Client: The target is a phage head-tail adaptor from Aneurinibacillus: MAEGTVIQPRYLDVIRDAADAAVAKSLVTINGEQKEFPIYRTLVDGYKIRKYIYIQNDTGHITNAVLLDHTGNQLAIKTHNVQKGTDGFVICFELEIKLEVK
The starting antibody Fv, numbered sequentially along each chain: VH: DVQLQESGPSLVKPSQTLSLTCSVTGDSISRGGWSWIRKFPGNRLEYMGYVDKKGDPFYNPSLKSRISITRDTSKNQYYLDLNSVTTEDTATYYCANDLLQYWGQGTLVTVSA VL: DIVLTQSPATLSVTPGNSVSLSCRASQSIEEDLHWYQQKSHESPRLLIKYSEELASGIPSRFRGRGRGTRFRLSINSVETEDFGMYFCQQLYLIPYTFGGGTKLEIK

The predicted pose of the binder on its target:
Amino acid sequence: MAEGTVIQPRYLDVIRDAADAAVAKSLVTINGEQKEFPIYRTLVDGYKIRKYIYIQNDTGHITNAVLLDHTGNQLAIKTHNVQKGTDGFVICFELEIKLEVK
Amino acid sequence: DVQLQESGPSLVKPSQTLSLTCSVTGDSISRGGWSWIRKFPGNRLEYMGYVDKKGDPFYNPSLKSRISITRDTSKNQYYLDLNSVTTEDTATYYCANDLLQYWGQGTLVTVSA
Amino acid sequence: DIVLTQSPATLSVTPGNSVSLSCRASQSIEEDLHWYQQKSHESPRLLIKYSEELASGIPSRFRGRGRGTRFRLSINSVETEDFGMYFCQQLYLIPYTFGGGTKLEIK
Repeated sequence: MAEGTVIQPRYLDVIRDAADAAVAKSLVTINGEQKEFPIYRTLVDGYKIRKYIYIQNDTGHITNAVLLDHTGNQLAIKTHNVQKGTDGFVICFELEIKLEVK
Repeated sequence: DVQLQESGPSLVKPSQTLSLTCSVTGDSISRGGWSWIRKFPGNRLEYMGYVDKKGDPFYNPSLKSRISITRDTSKNQYYLDLNSVTTEDTATYYCANDLLQYWGQGTLVTVSA
Repeated sequence: DIVLTQSPATLSVTPGNSVSLSCRASQSIEEDLHWYQQKSHESPRLLIKYSEELASGIPSRFRGRGRGTRFRLSINSVETEDFGMYFCQQLYLIPYTFGGGTKLEIK
């Protein structure tokens, strides 16, 4: 009878909004050097958050991308092995918010 | 549950400003981003731009000096202004959310002398 | 701007048969491609999100596949309500762009 915690949608909404708001910018490693990029675009679909970073003019070897919070702490890391030419290149961090009861 | 509806004139004279309103029900426009798209005769679709949840606009460069997208959160409406129109701006205009998941019915705007 | 090329321009099919529609991007757009259906006198209807994800309320006979520059929309066992225009749309870079469409018509 006294079993099961049921997560209400409101709780997931709060967590998703907090996760979205935490992301301030990105660092991308190009030719071995880190460079800051703003968040180009955010798309939210239910509890999926996509953060996009646009590298327009830089060229070279992209090896790493990192999402940062407002104080510079790392939130997410994505490894790459891409030789970027002159076309615009977009990096996407796709995050899905889930909450499990144990 | 989100619904969008375009309103505005169906006929605009060349050199004038085309002004359209999108009324949104079922959600607050301050919670997301909102787009304008148009469909020319011959089934060509063109993305015009959007206003994000902070109220900052983004425009298709092909329209940059002529387009303005604004909003009024108290009316739950957002707006398209397209300046200096020509007959080539004749199209069906749609409003939609940022994911282009919810679309209005579309409104045909004819530019003719 | 990223150009999306759809083929064929027109596809005639008898209801009950299966079809596949093609969309090709001028550069890699990864999986950032949506598919829409538009019937006469209606607004576009989202079918497939991010190349392969079925949109809410869309029948499972619709299936998307692809990544990079080549994408396909398949319709298994076409029904009479499926006839109309189909558009692909990229959301990799702004401005978003649309393909020229494929008209699906009854044979």

Consultant: All structures and binding outcomes here are computed, not measured.

Client: Is light-chain Glu30Asp with Leu93Trp a neutral change for binding?

Consultant: No, it's predicted to be highly detrimental, with no reliable binding pose. In the starting design, our template, Glu30 only grazes target Phe89 and Val90, while Leu93 nestles against target Tyr40, Tyr54 and Val90. Tryptophan may be too bulky there, though the swaps aren't separated.

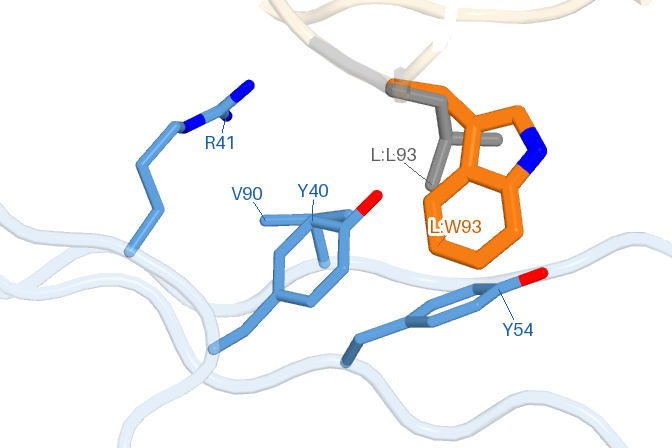
Light-chain Leu93Trp overlaid on the template's pose, with the old side chain gray, the new one orange, and target Tyr40, Arg41, Tyr54 and Val90 blue. In every panel, a dashed line is a polar contact in that particular model; a bond that most other predictions lack is treated as absent in the text.

Client: True or false: light-chain Leu91Gln strengthens binding.

Consultant: False; predicted binding gets much weaker, and the pose becomes uncertain. Leu91 hydrogen-bonds to target Arg41 through its backbone, which glutamine could also do, so that contact doesn't explain the loss.

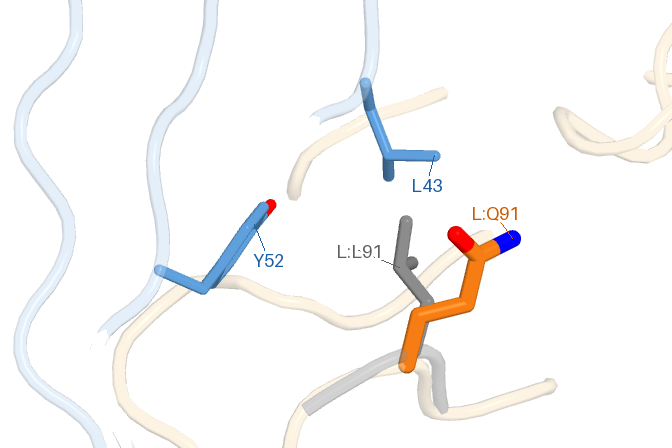
Light-chain Leu91Gln overlaid on the template's pose, near target Leu43 and Tyr52.

Client: Would light-chain Tyr92Asn outcompete the template?

Consultant: No, it's predicted to lose badly, without a dependable pose. Tyr92, in CDR-L3, lies against target Val90 and hydrogen-bonds to its backbone, while its own backbone bonds to target Arg41. Asparagine probably lacks the reach and surface to hold Val90.

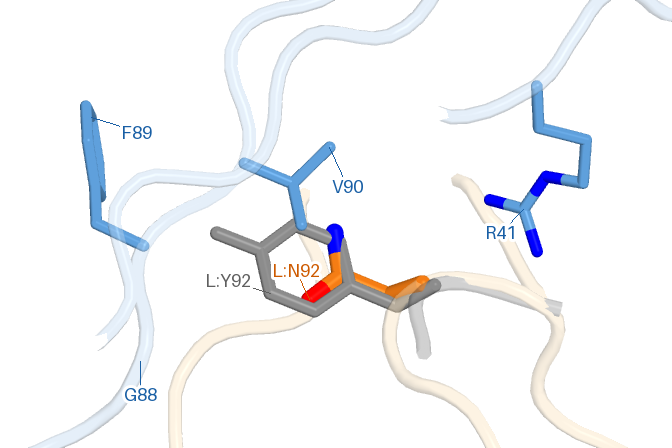
Light-chain Tyr92Asn overlaid on the template's pose, near target Arg41, Phe89 and Val90.

Client: What's the effect of light-chain Tyr50Asp with Leu93Phe?

Consultant: Negative, and strongly so in the prediction, which finds no convincing pose. Aspartate removes the ring resting on target Arg50, and phenylalanine may crowd the space Leu93 fills. Either could be responsible.

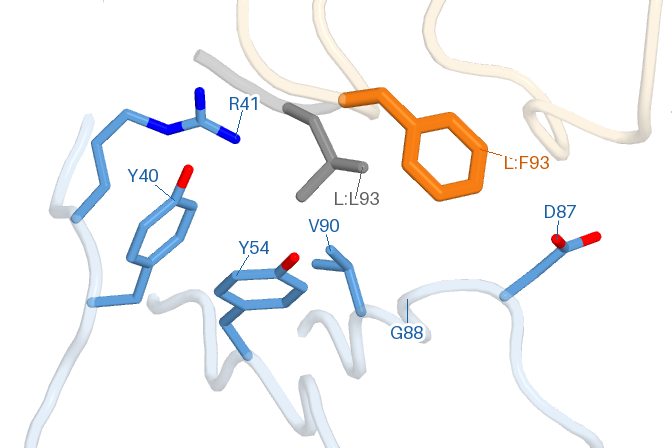
Light-chain Leu93Phe overlaid on the template's pose, near target Tyr40, Tyr54 and Val90.

Client: Should light-chain Asp32Glu be considered a gain-of-binding variant?

Consultant: Yes, it gains predicted binding and becomes the template. Asp32, in CDR-L1, hardly reaches target Tyr52, whereas glutamate both presses against it and hydrogen-bonds to it. One extra methylene seems to close the gap while keeping the charge.

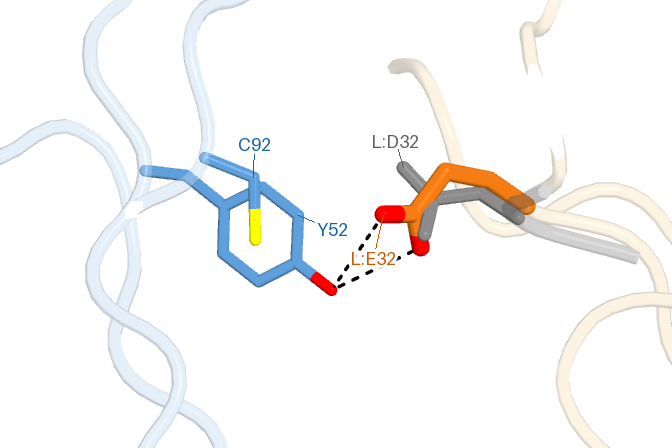
Light-chain Asp32Glu beside target Tyr52 and Cys92.

Client: Your verdict on light-chain Tyr96Gln: tighter, looser or the same?

Consultant: Looser, by prediction. Tyr96 lies against target Arg41 and hydrogen-bonds to it; glutamine only brushes it. Light-chain Ile94 picks up contact with target Tyr40, but that apparently can't replace an aromatic face against arginine's flat, charged end.

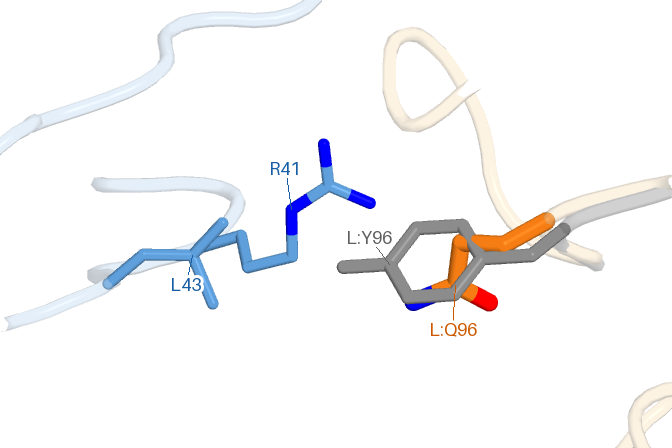
Light-chain Tyr96Gln beside target Arg41 and Leu43.

Client: Is light-chain Tyr92Met neutral for binding?

Consultant: No, it's predicted to be very detrimental, leaving no trustworthy pose. Methionine is hydrophobic, but has neither tyrosine's ring nor its hydroxyl, which likely serve the packing and hydrogen bond at target Val90.

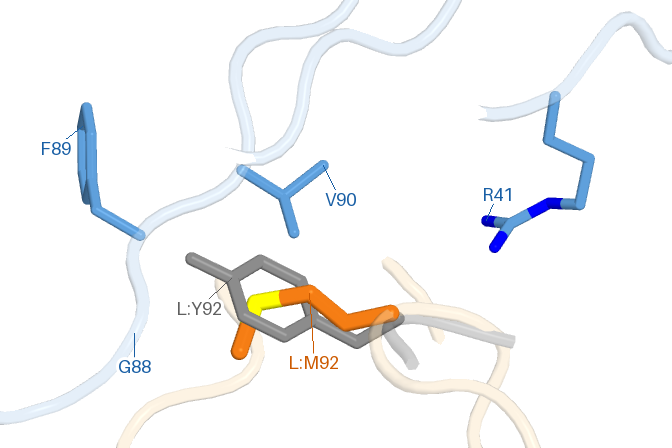
Light-chain Tyr92Met overlaid on the template's pose, near target Gly88, Phe89 and Val90.

Client: True or false: heavy-chain Tyr50His strengthens binding.

Consultant: False; predicted binding is essentially unchanged, so the template stays. This CDR-H2 tyrosine only skims target Arg41, and histidine makes no consistent contact, so there seems little to lose.

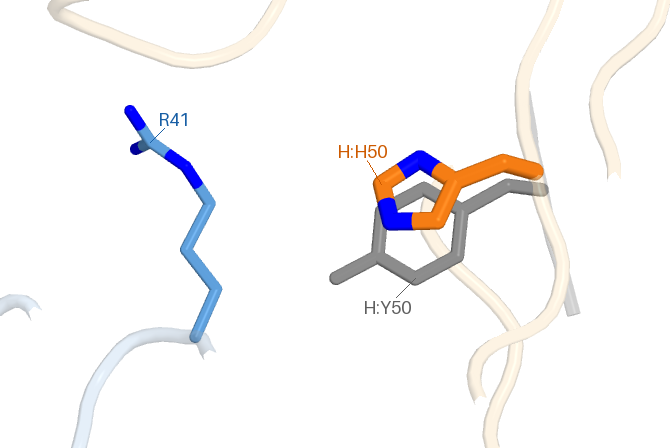
Heavy-chain Tyr50His beside target Arg41.

Client: Would light-chain Tyr50Arg with Tyr92Phe outcompete the template?

Consultant: No, it's expected to lose heavily, and its pose is unreliable. Tyr50 rests on and hydrogen-bonds to target Arg50, which another arginine could repel. Phenylalanine lacks the hydroxyl for bonding to target Val90's backbone. This step can't apportion the damage.

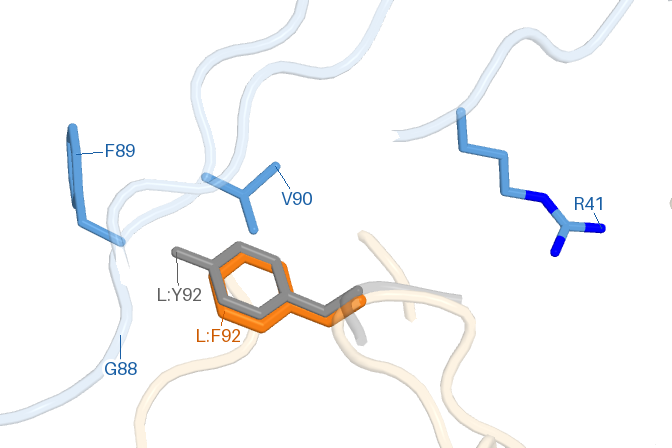
Light-chain Tyr92Phe beside target Gly88, Phe89 and Val90.

Client: What does heavy-chain Arg31Asp with Leu99Tyr do to binding?

Consultant: Neutral, as modelled, so neither is kept. Position 31 has no stable target contact with either charge. Tyr99 preserves leucine's packing against target Leu43 and Asp45 and adds a hydrogen bond to Asp45, yet the pair gains nothing evident from it.

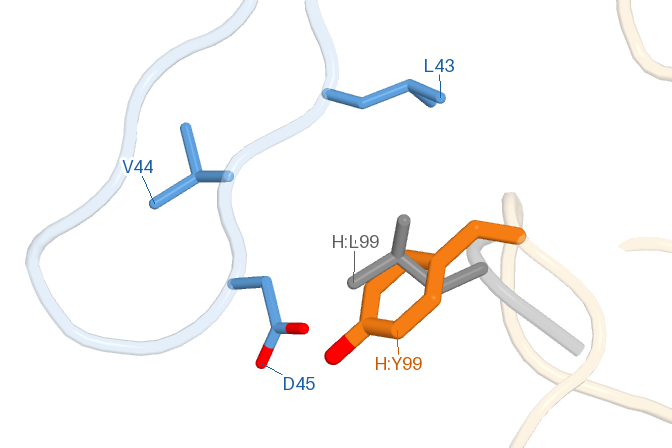
Heavy-chain Leu99Tyr beside target Leu43, Val44 and Asp45.

Client: Does light-chain Leu93Ile count as a gain-of-binding variant?

Consultant: Yes, it's predicted to gain, and it joins the template. Isoleucine keeps target Tyr54 and Val90 and trades target Tyr40 for Gly88. Light-chain Gln27 now touches target Asp87 and bonds to Gly88's backbone, while a backbone hydrogen bond to target Arg41 passes from light-chain Leu91 to heavy-chain Asp98. Branching closer to the backbone may reseat the interface at no extra bulk.

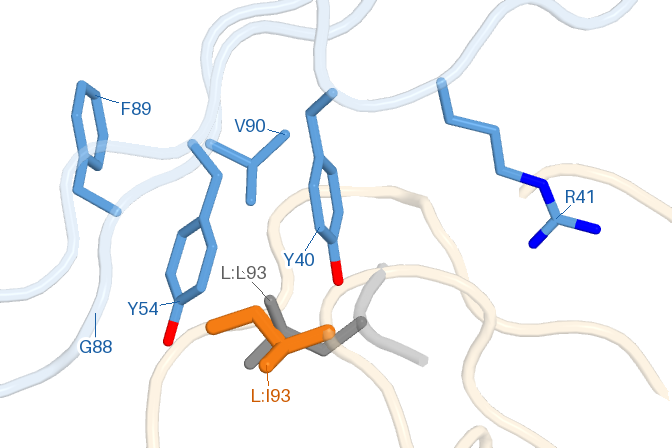
Light-chain Leu93Ile among target Tyr40, Tyr54, Gly88 and Val90.

Client: Tighter, looser or the same for light-chain Tyr96Lys?

Consultant: Much looser, the prediction says. Tyrosine's packing and hydrogen bond with target Arg41 give way to a positive charge beside that arginine. Heavy-chain Asp98 also loses its bond to Arg41, though light-chain Ile94 gains contact with target Tyr40. Repulsion plausibly explains why lysine costs more than glutamine.

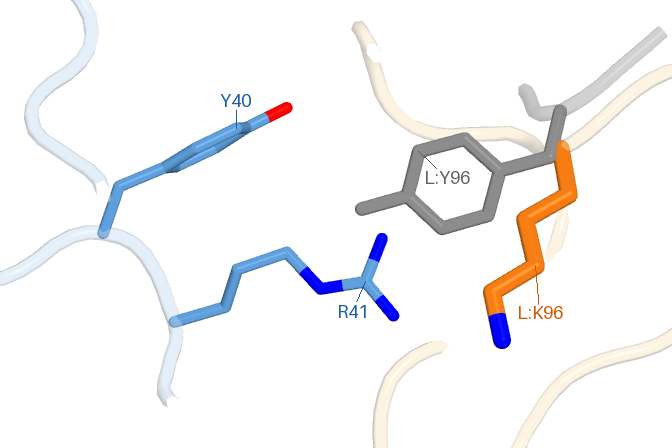
Light-chain Tyr96Lys beside target Tyr40 and Arg41.

Client: Is heavy-chain Asp98Leu with light-chain Ile93Trp a neutral change?

Consultant: No, it's predicted to be severely detrimental, with no credible pose. Asp98 contacts target Leu43 and Arg41, and Ile93 fits against target Tyr54, Gly88 and Val90. Every aromatic at 93 accompanies a large loss, suggesting limited room, but always alongside another swap.

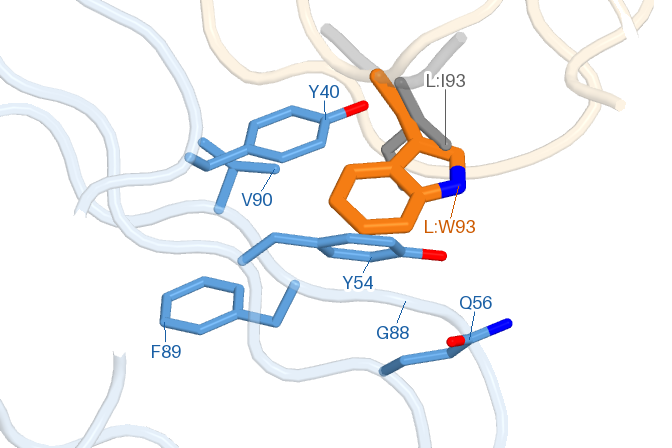
Light-chain Ile93Trp overlaid on the template's pose, near target Tyr54, Gly88 and Val90.

Client: True or false: light-chain Tyr50Trp with Ile94Leu strengthens binding.

Consultant: True, predicted binding improves, and both enter the template. Trp50 still lies against target Arg50, though without tyrosine's hydrogen bond, and Leu94 keeps the backbone bond to target Tyr40. The broader ring may suit arginine better, but neither swap can take the credit alone.

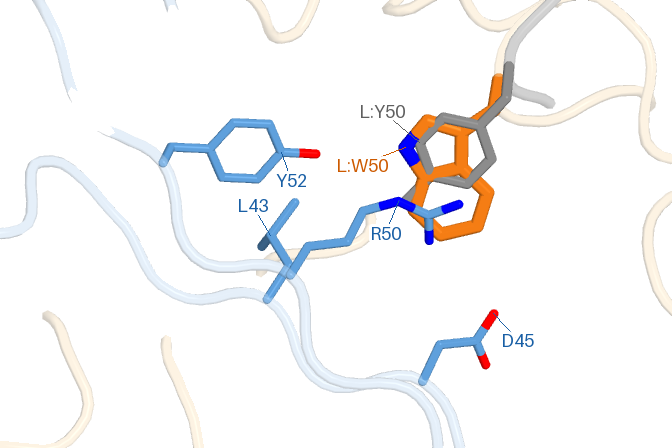
Light-chain Tyr50Trp near target Asp45, Arg50 and Tyr52.

Client: Would light-chain Gln27Leu with Tyr92Leu outcompete the template?

Consultant: No, it's predicted to lose. Leu27 gives up glutamine's contacts with target Asp87 and Gly88. Leu92 keeps target Val90 and trades target Phe89 for Tyr52, but loses the hydrogen bond to Val90's backbone. Light-chain Ile93 also leaves Gly88, and light-chain Glu31 approaches the like-charged target Glu94. The lost hydrogen bonds may matter, though the swaps aren't separated.

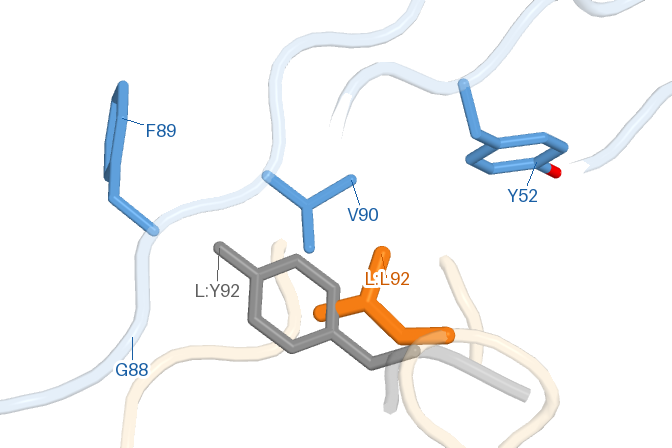
Light-chain Tyr92Leu beside target Tyr52, Phe89 and Val90.

Client: Which design is best overall?

Consultant: The one carrying light-chain Asp32Glu, Tyr50Trp, Leu93Ile and Ile94Leu. It's predicted to bind far better than the start, with a confidently modelled interface: VH: DVQLQESGPSLVKPSQTLSLTCSVTGDSISRGGWSWIRKFPGNRLEYMGYVDKKGDPFYNPSLKSRISITRDTSKNQYYLDLNSVTTEDTATYYCANDLLQYWGQGTLVTVSA VL: DIVLTQSPATLSVTPGNSVSLSCRASQSIEEELHWYQQKSHESPRLLIKWSEELASGIPSRFRGRGRGTRFRLSINSVETEDFGMYFCQQLYILPYTFGGGTKLEIK

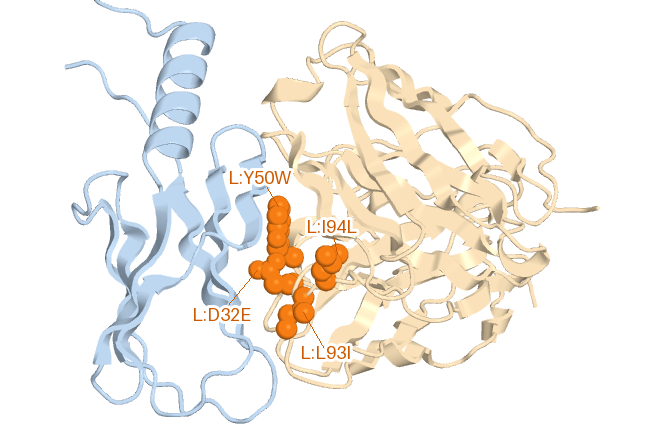
The final complex, with the target pale blue, the binder pale orange and the changed side chains as orange spheres.

Client: What does this target want from a binder?

Consultant: The predictions favor a light-chain-led grip on its strands and the loop at Asp87 and Gly88. On the light chain, they favor tyrosine at 92 for packing and hydrogen bonding at target Val90, compact isoleucine at 93 against target Tyr54 and Val90, and glutamate at 32 to reach target Tyr52. Aromatic rings suit the target's arginines: light-chain Tyr96 on Arg41 and Trp50 on Arg50, the latter supported together with light-chain Leu94, whose backbone holds target Tyr40. Light-chain Leu91 is worth keeping, and probably Gln27.

Heavy-chain Asp98 and Leu99 cover target Leu43. Salt bridges join heavy-chain Lys53 to target Asp20 and light-chain Lys49 to target Asp45, though no swap tests them. Heavy-chain 31, 50 and 99 appear tolerant of the swaps tried.

The predictions disfavor replacing light-chain Tyr92 or Tyr96, especially with a positive charge beside target Arg41. On evidence from paired swaps only, they also disfavor aromatics at light-chain 93 and charged side chains at light-chain 50.